User: Here is the target, a methionine aminopeptidase from Chloroflexota: MTANEEKDIKGLRAAGRVCAQAMQLMMKSVRPGMTTLELDQIGEEFLKKEGATSAPRAMYNFPGGTCISISPVIAHGVPGDYAIKDGDLINLDVSAELGGYFSDTGASMAVGKSKPEYDKLLATAKAALDKVLTVVRAGKPLNLIGKTVQQEAAKHGYNPIFDLTGHGIGRQLHDKPASVYNFHKPDDRRIMDNGLVLAIEPFLTTGKGRVVEKSDGWSLKTVDNTIAAQFEHTVIVTKGDPIILTLP

And here is the starting 63-residue minibinder: VARRISFQVRFLILSLLRRLRRNNRRLYRRLRRAYRRVNRSDDDDHKDIVDLYDVLDEVMDLD

Predicted complex (target, then binder):
């Protein structure tokens, strides 16, 4: 959407804050031996308590309130009976509707003991998102996002996941633009307008940056079973620094 | 041949195809062709996925 009115900005902030608070609670609660279903219930119960509705469940009949992905699943993992292990690399993705406004946020983390391979990928993926947020401005080309992500990935020998994109969001979970590429597309002529609401969600991987859907019809994994990391904010594009909606 | 798009993008495409079938036959055929190509493609250069997203952006700009 394009957020032109104070009421839209307030509604978007409220939805973003609730998503970020649910994410924060889930990250604080995760421990070895917890099932992904138990972790999902913590997130979805928080959303319900705040008057929000899980977007995956409401929009798609997804069999979970949140997406919880255990490597080599990298996105849209289905909460279930899997007991999270010490040393797992996980992704949490929380999207919800509150008061007619959607928001979307994601984070990757190591559970318990990490290792240098995970720490470097996680730091690089976080830095990619942080650098994007310094260059997102009204009047700038939309393809500046993918250029920045791909450049940050390349510094450390990583690829973006070419198959996955960010997107427009606001009054619906998927709005225009339909795609925010995570790689440089020089012929992409789209311009970011003032008030444009975007879900910016770079995925970085140690592999070739391609995914395949699992037989469950929901989960995505890397084709080469390599690790990936993602961090996501929902933002409003402004003439200055973007408004980051997905702050706790 | 494995699917390379998320279920969320698939649901969006299928919804748009239902609308376009009645309202814009040219874009319906373009979107359907691009979607079928991604699902059948053995080509790993991600050209087909980019073509799909480019058509999606064009279709969504009509609203």
């Amino acid at each position: 959407m394009t957020a032109n009115e104070e009421k839209d900005i307030k509604g978007l902030r409220a939805a973003g804050r609730v998503c970020a608070q649910a994410m924060q609670l889930m990250m604080k609660s995760v421990r070895p031996g917890m099932t992904t279903l138990e972790l999902d219930q913590i997130g979805e119960e928080f959303l319900k308590k705040e008057g929000a509705t899980s977007a995956p469940r409401a929009m798609y009949n997804f069999p979970g309130g949140t997406c919880i992905s255990i490597s080599p699943v990298i996105a849209h993992g289905v909460p279930g009976d899997y007991a999270i292990k010490d040393g797992d690399l996980i992704n949490l993705d929380v999207s919800a509707e509150l008061g007619g406004y959607f928001s979307d946020t994601g984070a990757s983390m190591a559970v318990g003991k990490s290792k240098p391979e995970y720490d470097k990928l996680l730091a690089t993926a976080k830095a990619a998102l942080d650098k994007v947020l310094t260059v997102v401005r009204a009047g700038k080309p939309l393809n500046l996002i993918g250029k920045t992500v791909q450049q940050e990935a390349a510094k450390h020998g990583y690829n973006p996941i070419f198959d996955l994109t960010g997107h427009g969001i606001g009054r619906q979970l998927h709005d225009k633009p339909a795609s925010v590429y995570n790689f440089h597309k020089p012929d992409d002529r789209r311009i970011m307008d003032n008030g444009l609401v975007l879900a910016i969600e770079p995925f970085l991987t140690t592999g070739k940056g391609r995914v395949v859907e699992k037989s469950d019809g929901w989960s995505l994994k890397t084709v080469d079973n390599t690790i990936a990391a993602q961090f996501e904010h929902t933002v409003i594009v402004t003439k200055g620094d973007p408004i980051i909606l997905t702050l706790p | 041949v494995a699917r390379r798009i998320s279920f969320q993008v698939r649901f969006l495409i299928l919804s748009l195809l239902r609308r376009l079938r009645r309202n814009n036959r040219r874009l319906y055929r373009r979107l359907r062709r691009a979607y079928r190509r991604v699902n059948r493609s053995d080509d790993d250069d991600h050209k087909d996925i980019v073509d799909l997203y480019d058509v999606l952006d064009e279709v969504m700009d009509l609203d």

Where do they meet?

Model: The binder's opening loop lies by target Arg210 and Glu213, and its first helix meets Tyr60, Phe62, His76 and Trp218. A later loop also reaches Arg210, while the third helix runs along Asp163 and the stretch from Asp175 to Arg190. All structures here are computed, as is every verdict on whether binding rises, falls or holds.

User: Each round changes binder residues in the parent sequence, the best design so far; the partners they touch are the target's. Arg4, in the opening loop, rests against the like-charged Arg210. Does p.Arg4His favour binding or disfavour it?

Model: It is predicted to disfavour it strongly. No reliable pose emerges, so the contacts cannot explain why removing an apparent repulsion fails here.

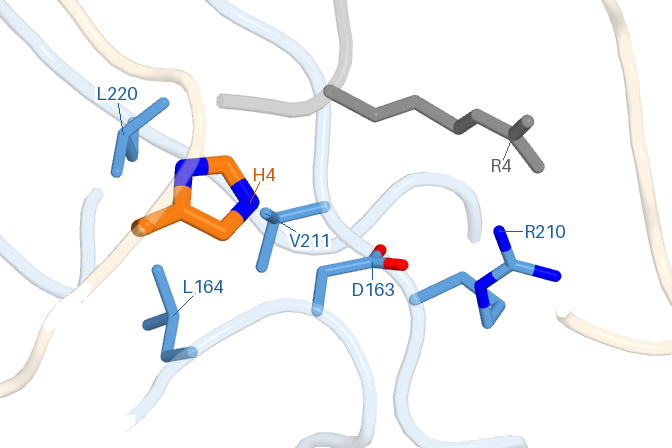
The p.Arg4His variant overlaid on the parent's pose near Arg210 and Val211, with old side chains gray, new ones orange and target residues blue. Each close-up shows one of several predicted models, with close polar atoms joined by dashes; the text counts only contacts that most of the models share.

User: Val50, in the third helix, sits against Phe183 and Lys185. Where does p.Val50Ile land relative to the parent sequence?

Model: Far below it in the predictions, with no trustworthy placement. Perhaps this spot lacks room for an extra carbon.

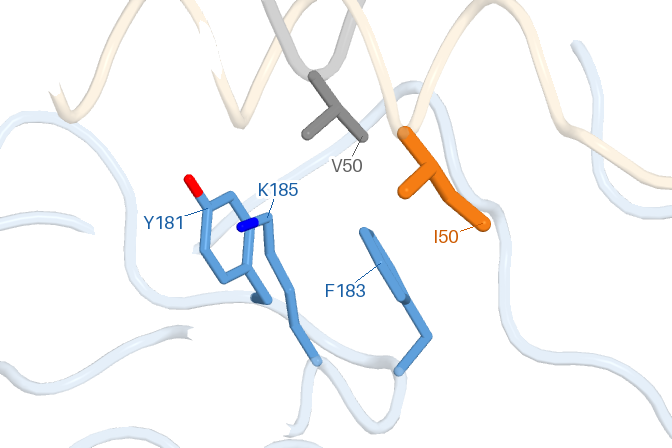
p.Val50Ile beside Tyr181, Phe183 and Lys185.

User: Arg4 borders Arg210, and loop residue His46 touches Phe162 and Arg210. True or false: p.Arg4His + p.His46Pro changes binding very little.

Model: False; predicted binding deteriorates sharply, and the pose is uncertain. Since p.Arg4His already fails alone on this parent, proline need not be the cause.

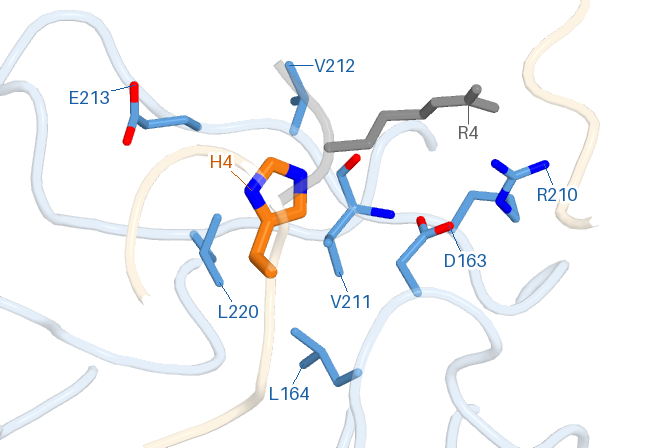
p.Arg4His near Arg210 and Glu213, with the variant overlaid on the parent's pose.

User: Tyr53, in the third helix, lies against Thr165, Ser179 and Tyr181. Can you tell me whether p.Tyr53Lys damages the interface?

Model: Yes, binding likely suffers badly, and no dependable pose appears. A flexible, charged chain probably cannot cover the surface that the ring does.

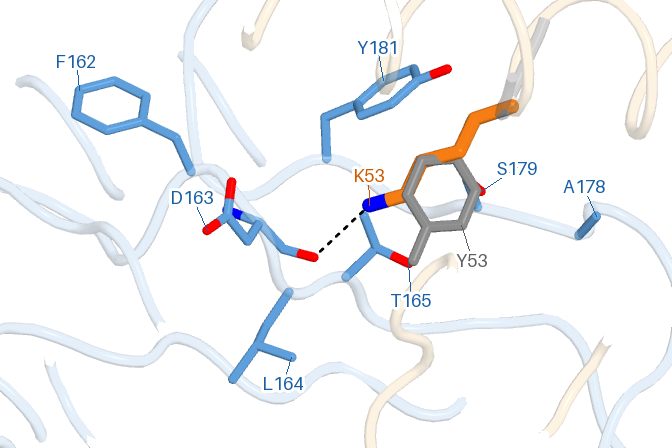
p.Tyr53Lys among Thr165, Ser179 and Tyr181.

User: His46 touches Phe162 and Arg210. Asp57, in the third helix, hydrogen-bonds to Ala178 and Ser179 and forms a salt bridge with Arg190. Does p.His46Pro + p.Asp57Asn favour binding or disfavour it?

Model: Neither, the predictions suggest, so the parent stays. Pro46 keeps only Arg210, while Asn57 trades the salt bridge for hydrogen bonds to Tyr181 and Arg190. Gains and losses may cancel.

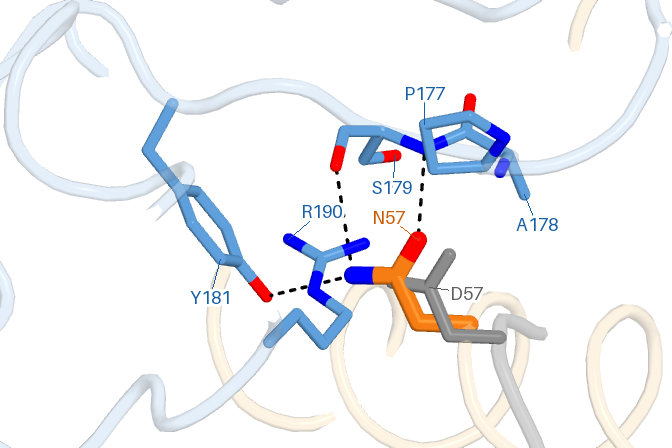
p.Asp57Asn beside Ser179, Tyr181 and Arg190.

User: Loop residue Ile5 grazes Glu213 and Leu220. Gln8, in the first helix, touches Tyr60 and hydrogen-bonds to His174. Where does p.Ile5Arg + p.Gln8Met land?

Model: Far below the parent, as modelled. Arg5 brings positive charge near Arg210, and Met8 touches Tyr60 and His76 but loses the hydrogen bond. Either could be costly.

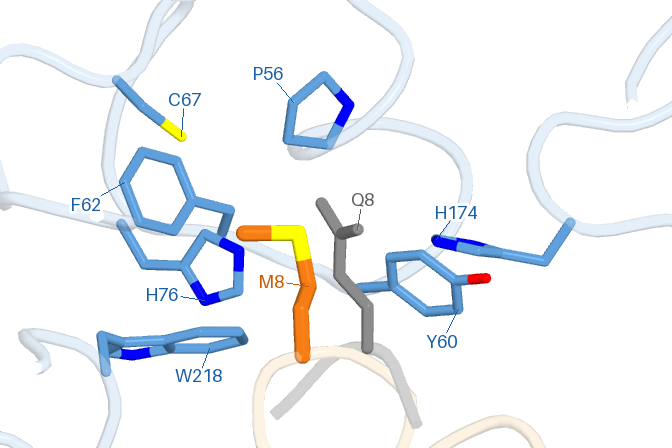
p.Gln8Met among Tyr60, His76 and His174.

User: Phe11, in the first helix, leans on Tyr60. True or false: p.Phe11Tyr changes binding very little.

Model: False; predicted binding improves, and this becomes the parent sequence. Tyr11 still meets Tyr60, while binder Tyr53 gains a hydrogen bond to the Asp163 backbone. The added hydroxyl has no clear partner, so the local contacts leave the gain unexplained.

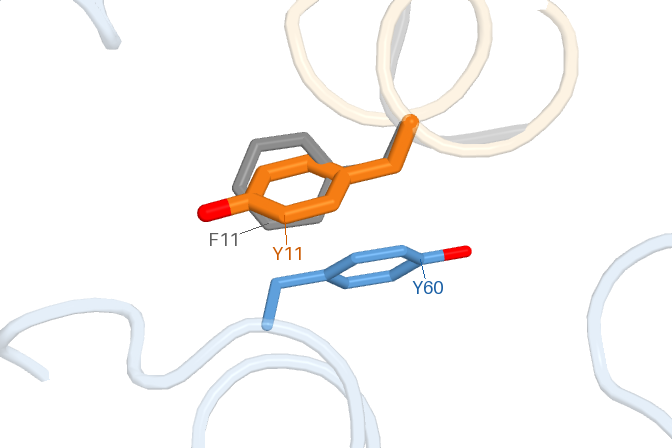
p.Phe11Tyr next to Tyr60.

User: Ala2, in the opening loop, skims Val212; Ile49, in the third helix, rests on Asp163; and Asp57 bonds with Ala178, Ser179 and Arg190. Does p.Ala2Lys + p.Ile49Thr + p.Asp57Asn damage the interface?

Model: No, it likely benefits binding, and all three changes carry forward. Lys2 settles against Val212, Thr49 only brushes Asp163 and Arg210, and Asn57 hydrogen-bonds to Ser179, Tyr181 and Arg190. An amide, both donor and acceptor, may suit that polar patch, but no change can be credited alone.

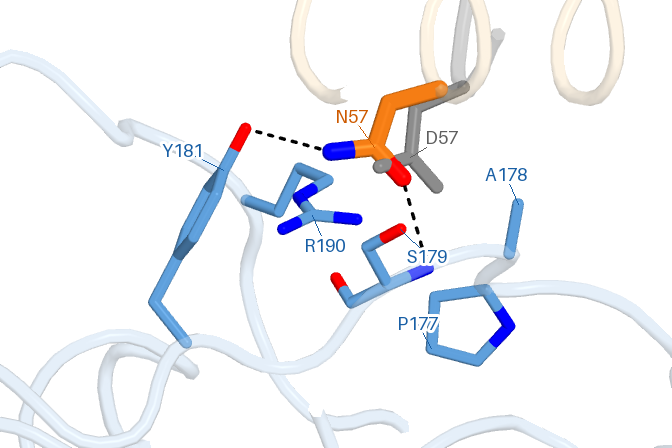
p.Asp57Asn with Ala178, Ser179, Tyr181 and Arg190.

User: In the first helix, Arg10 forms a salt bridge with Glu213 and bonds to the Gly217 backbone, while Tyr11 meets Tyr60. Does p.Arg10Phe + p.Tyr11His favour binding or disfavour it?

Model: It heavily disfavours predicted binding. His11 still touches Tyr60, but Phe10 finds no lasting partner. Losing the charge pair is a plausible cause, though the smaller ring at 11 may contribute.

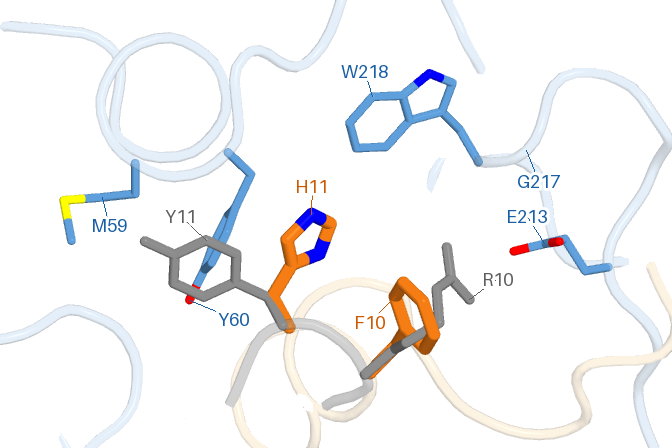
p.Arg10Phe + p.Tyr11His near Tyr60, Glu213 and Gly217.

User: Loop residue Asp45 makes only glancing contact with Arg210. Where does p.Asp45Glu land?

Model: On par in the predictions, and it is not kept. Glu45 gains a backbone hydrogen bond to Arg210, and binder Asp44 pairs with Lys208, but binder Asp43 loses its salt bridge to Arg210. The acidic loop seems merely to exchange contacts.

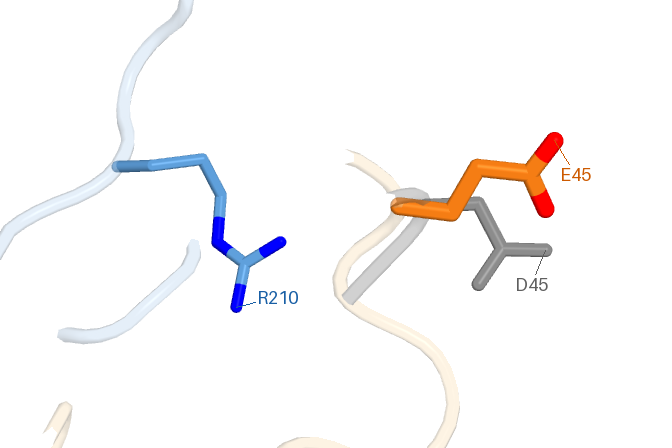
p.Asp45Glu beside Arg210.

User: Leu56, in the third helix, rests on Ala178. True or false: p.Leu56Met changes binding very little.

Model: True, as computed, and the parent stays. Met56 hardly reaches Ala178, which suggests that this contact contributes little.

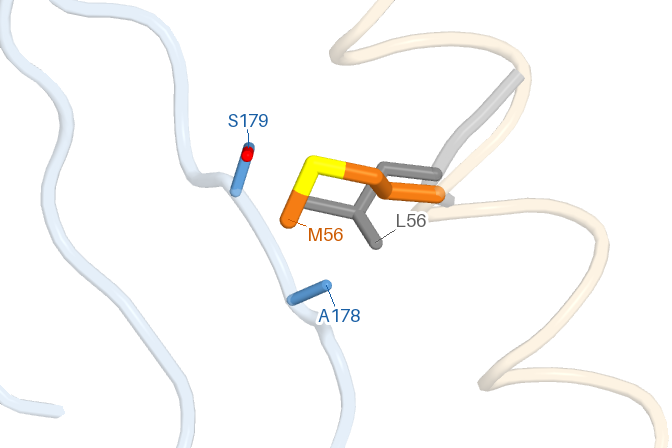
p.Leu56Met near Ala178 and Ser179.

User: Lys2 touches Val212, and Phe7, in the first helix, nestles among Tyr60, Phe62, His76 and Trp218. Asp54, in the third, bonds with Tyr181 and Lys185, close to the like-charged Asp187. Does p.Lys2Gln + p.Phe7Tyr + p.Asp54Pro damage the interface?

Model: Yes, binding likely suffers severely, with no credible pose. Proline could disrupt the helix and removes a charge pair, while a hydroxyl may fit poorly in the aromatic pocket. The effects cannot be separated.

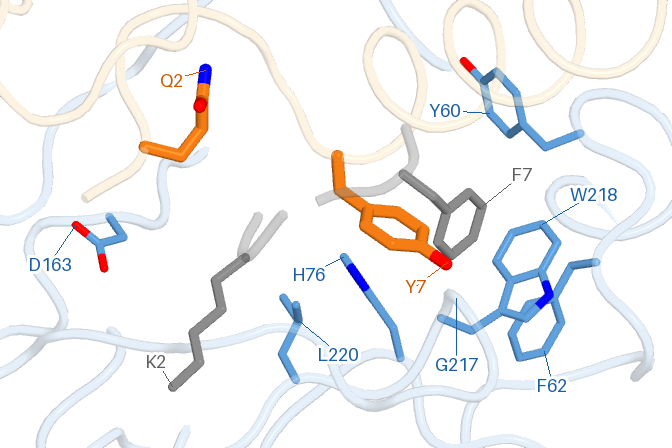
p.Lys2Gln + p.Phe7Tyr, with Tyr60, Phe62, His76 and Trp218.

User: Phe7 occupies that pocket, and His46 touches Phe162 and Arg210. Does p.Phe7His + p.His46Pro favour binding or disfavour it?

Model: It is expected to disfavour it greatly, and the binder has no convincing placement. Pro46 was tolerated alongside Asn57 earlier, so suspicion falls on the smaller, more polar ring at 7.

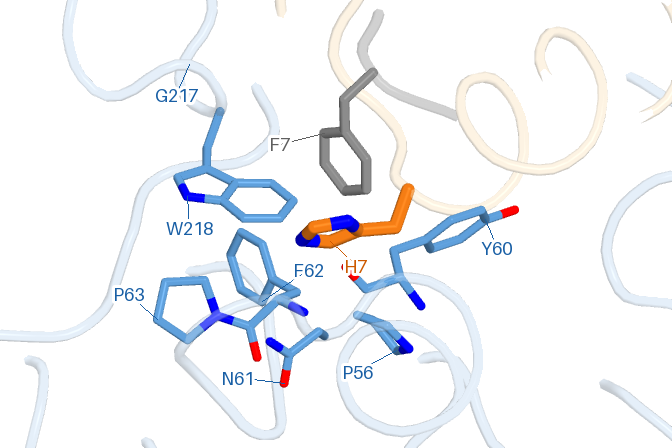
p.Phe7His near Tyr60, Phe62 and Trp218, with the variant overlaid on the parent's pose.

User: Arg4 still sits near the positive Arg210, and His46 contacts Phe162 and Arg210. Where does p.Arg4His + p.His46Arg land?

Model: Above the parent in the predictions, so both changes carry forward. His4 lies against Arg210 and hydrogen-bonds to it and to the Val211 backbone, while Arg46 keeps both partners. Relieving repulsion may help, but His4 failed twice on the starting sequence, so any benefit seems to depend on Arg46 or the changes adopted since.

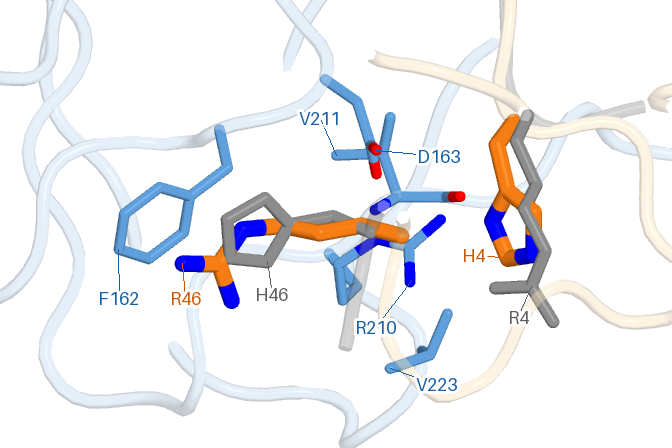
p.Arg4His + p.His46Arg beside Phe162, Arg210 and Val211.

User: Gln8 now touches Tyr60 and His76, Asp45 grazes Arg210, and Val50 meets Phe183 and Lys185. True or false: p.Gln8Met + p.Asp45Phe + p.Val50Gly changes binding very little.

Model: False; modelled binding deteriorates. Met8 adds Pro56 and His174, and Phe45 lies against Phe162, Gly209 and Arg210. However, Gly50 gives up valine's packing, making just a backbone bond to Tyr181, and binder Asp43 lets go of Arg210. Those losses, or glycine loosening the helix, may outweigh the new contacts.

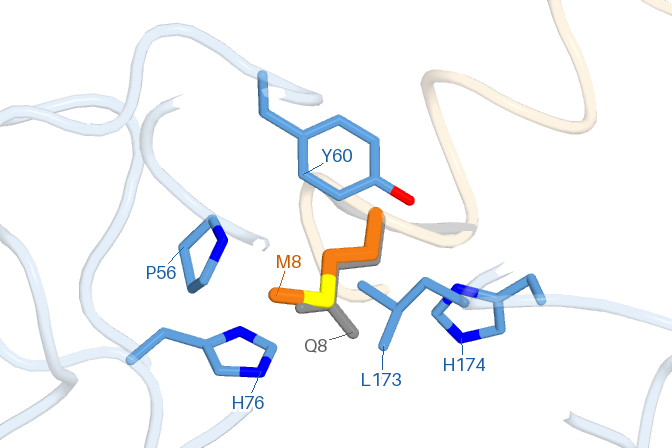
p.Gln8Met among Pro56, Tyr60, His76 and His174.

User: Arg10 holds its salt bridge with Glu213. Can you tell me whether p.Arg10Gln damages the interface?

Model: Yes, binding likely suffers. Gln10 still hydrogen-bonds to Glu213, but a neutral amide probably cannot replace the attraction between opposite charges. Binder Asp43 also loses its salt bridge to Arg210.

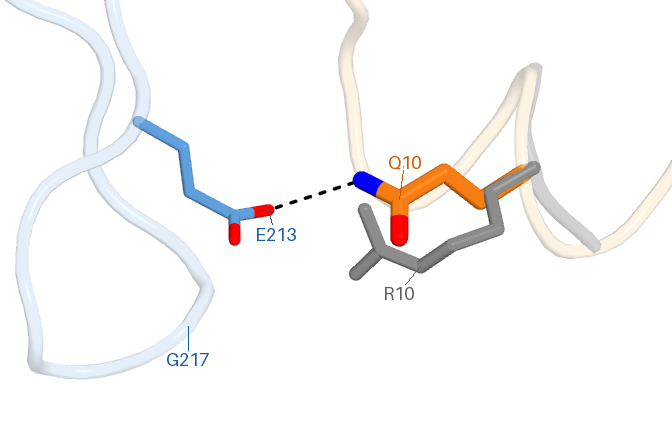
p.Arg10Gln near Glu213 and Gly217.

User: His4 lies against Arg210 and hydrogen-bonds to it and to the Val211 backbone. Does p.His4Gln favour binding or disfavour it?

Model: It disfavours it, by prediction. Gln4 keeps the bond to Arg210 but loses both the packing and the Val211 bond. In this parent, the ring seems to provide a fit that the amide lacks.

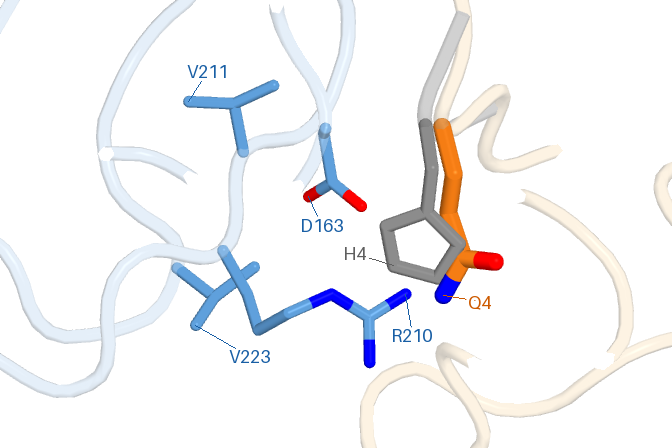
p.His4Gln beside Arg210 and Val211.

User: Which design comes out best overall?

Model: The one carrying p.Ala2Lys + p.Arg4His + p.Phe11Tyr + p.His46Arg + p.Ile49Thr + p.Asp57Asn. It is predicted to bind far better than the start, with a confidently modelled interface.

Its sequence is: VKRHISFQVRYLILSLLRRLRRNNRRLYRRLRRAYRRVNRSDDDDRKDTVDLYDVLNEVMDLD

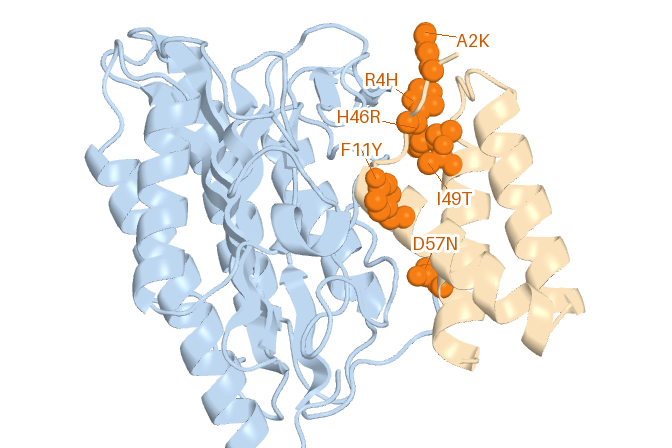
The final complex, with the target pale blue, the binder pale orange and side chains that differ from the start as orange spheres.

User: So what does this target want from a binder?

Model: In the first helix, the predictions favor phenylalanine at 7 for the aromatic pocket, a positive charge at 10 facing target Glu213, and tyrosine at 11 against target Tyr60. In the third, they favor a compact valine at 50, an aromatic ring at 53, and polar side chains at 54 and 57 to meet target Tyr181, Lys185 and Arg190.

Around target Arg210, they favor binder His4 together with Arg46 and the acidic loop, although His4 depends on its background. Binder Arg3 keeps its backbone bond and salt bridge to target Glu213, but is never varied. Positions 45 and 56 tolerate conservative swaps.

The predictions argue against neutralising Arg10, enlarging Val50 or putting lysine at 53. More tentatively, because these come only in combination, avoid a polar ring at 7, methionine at 8, and glycine or proline within the third helix.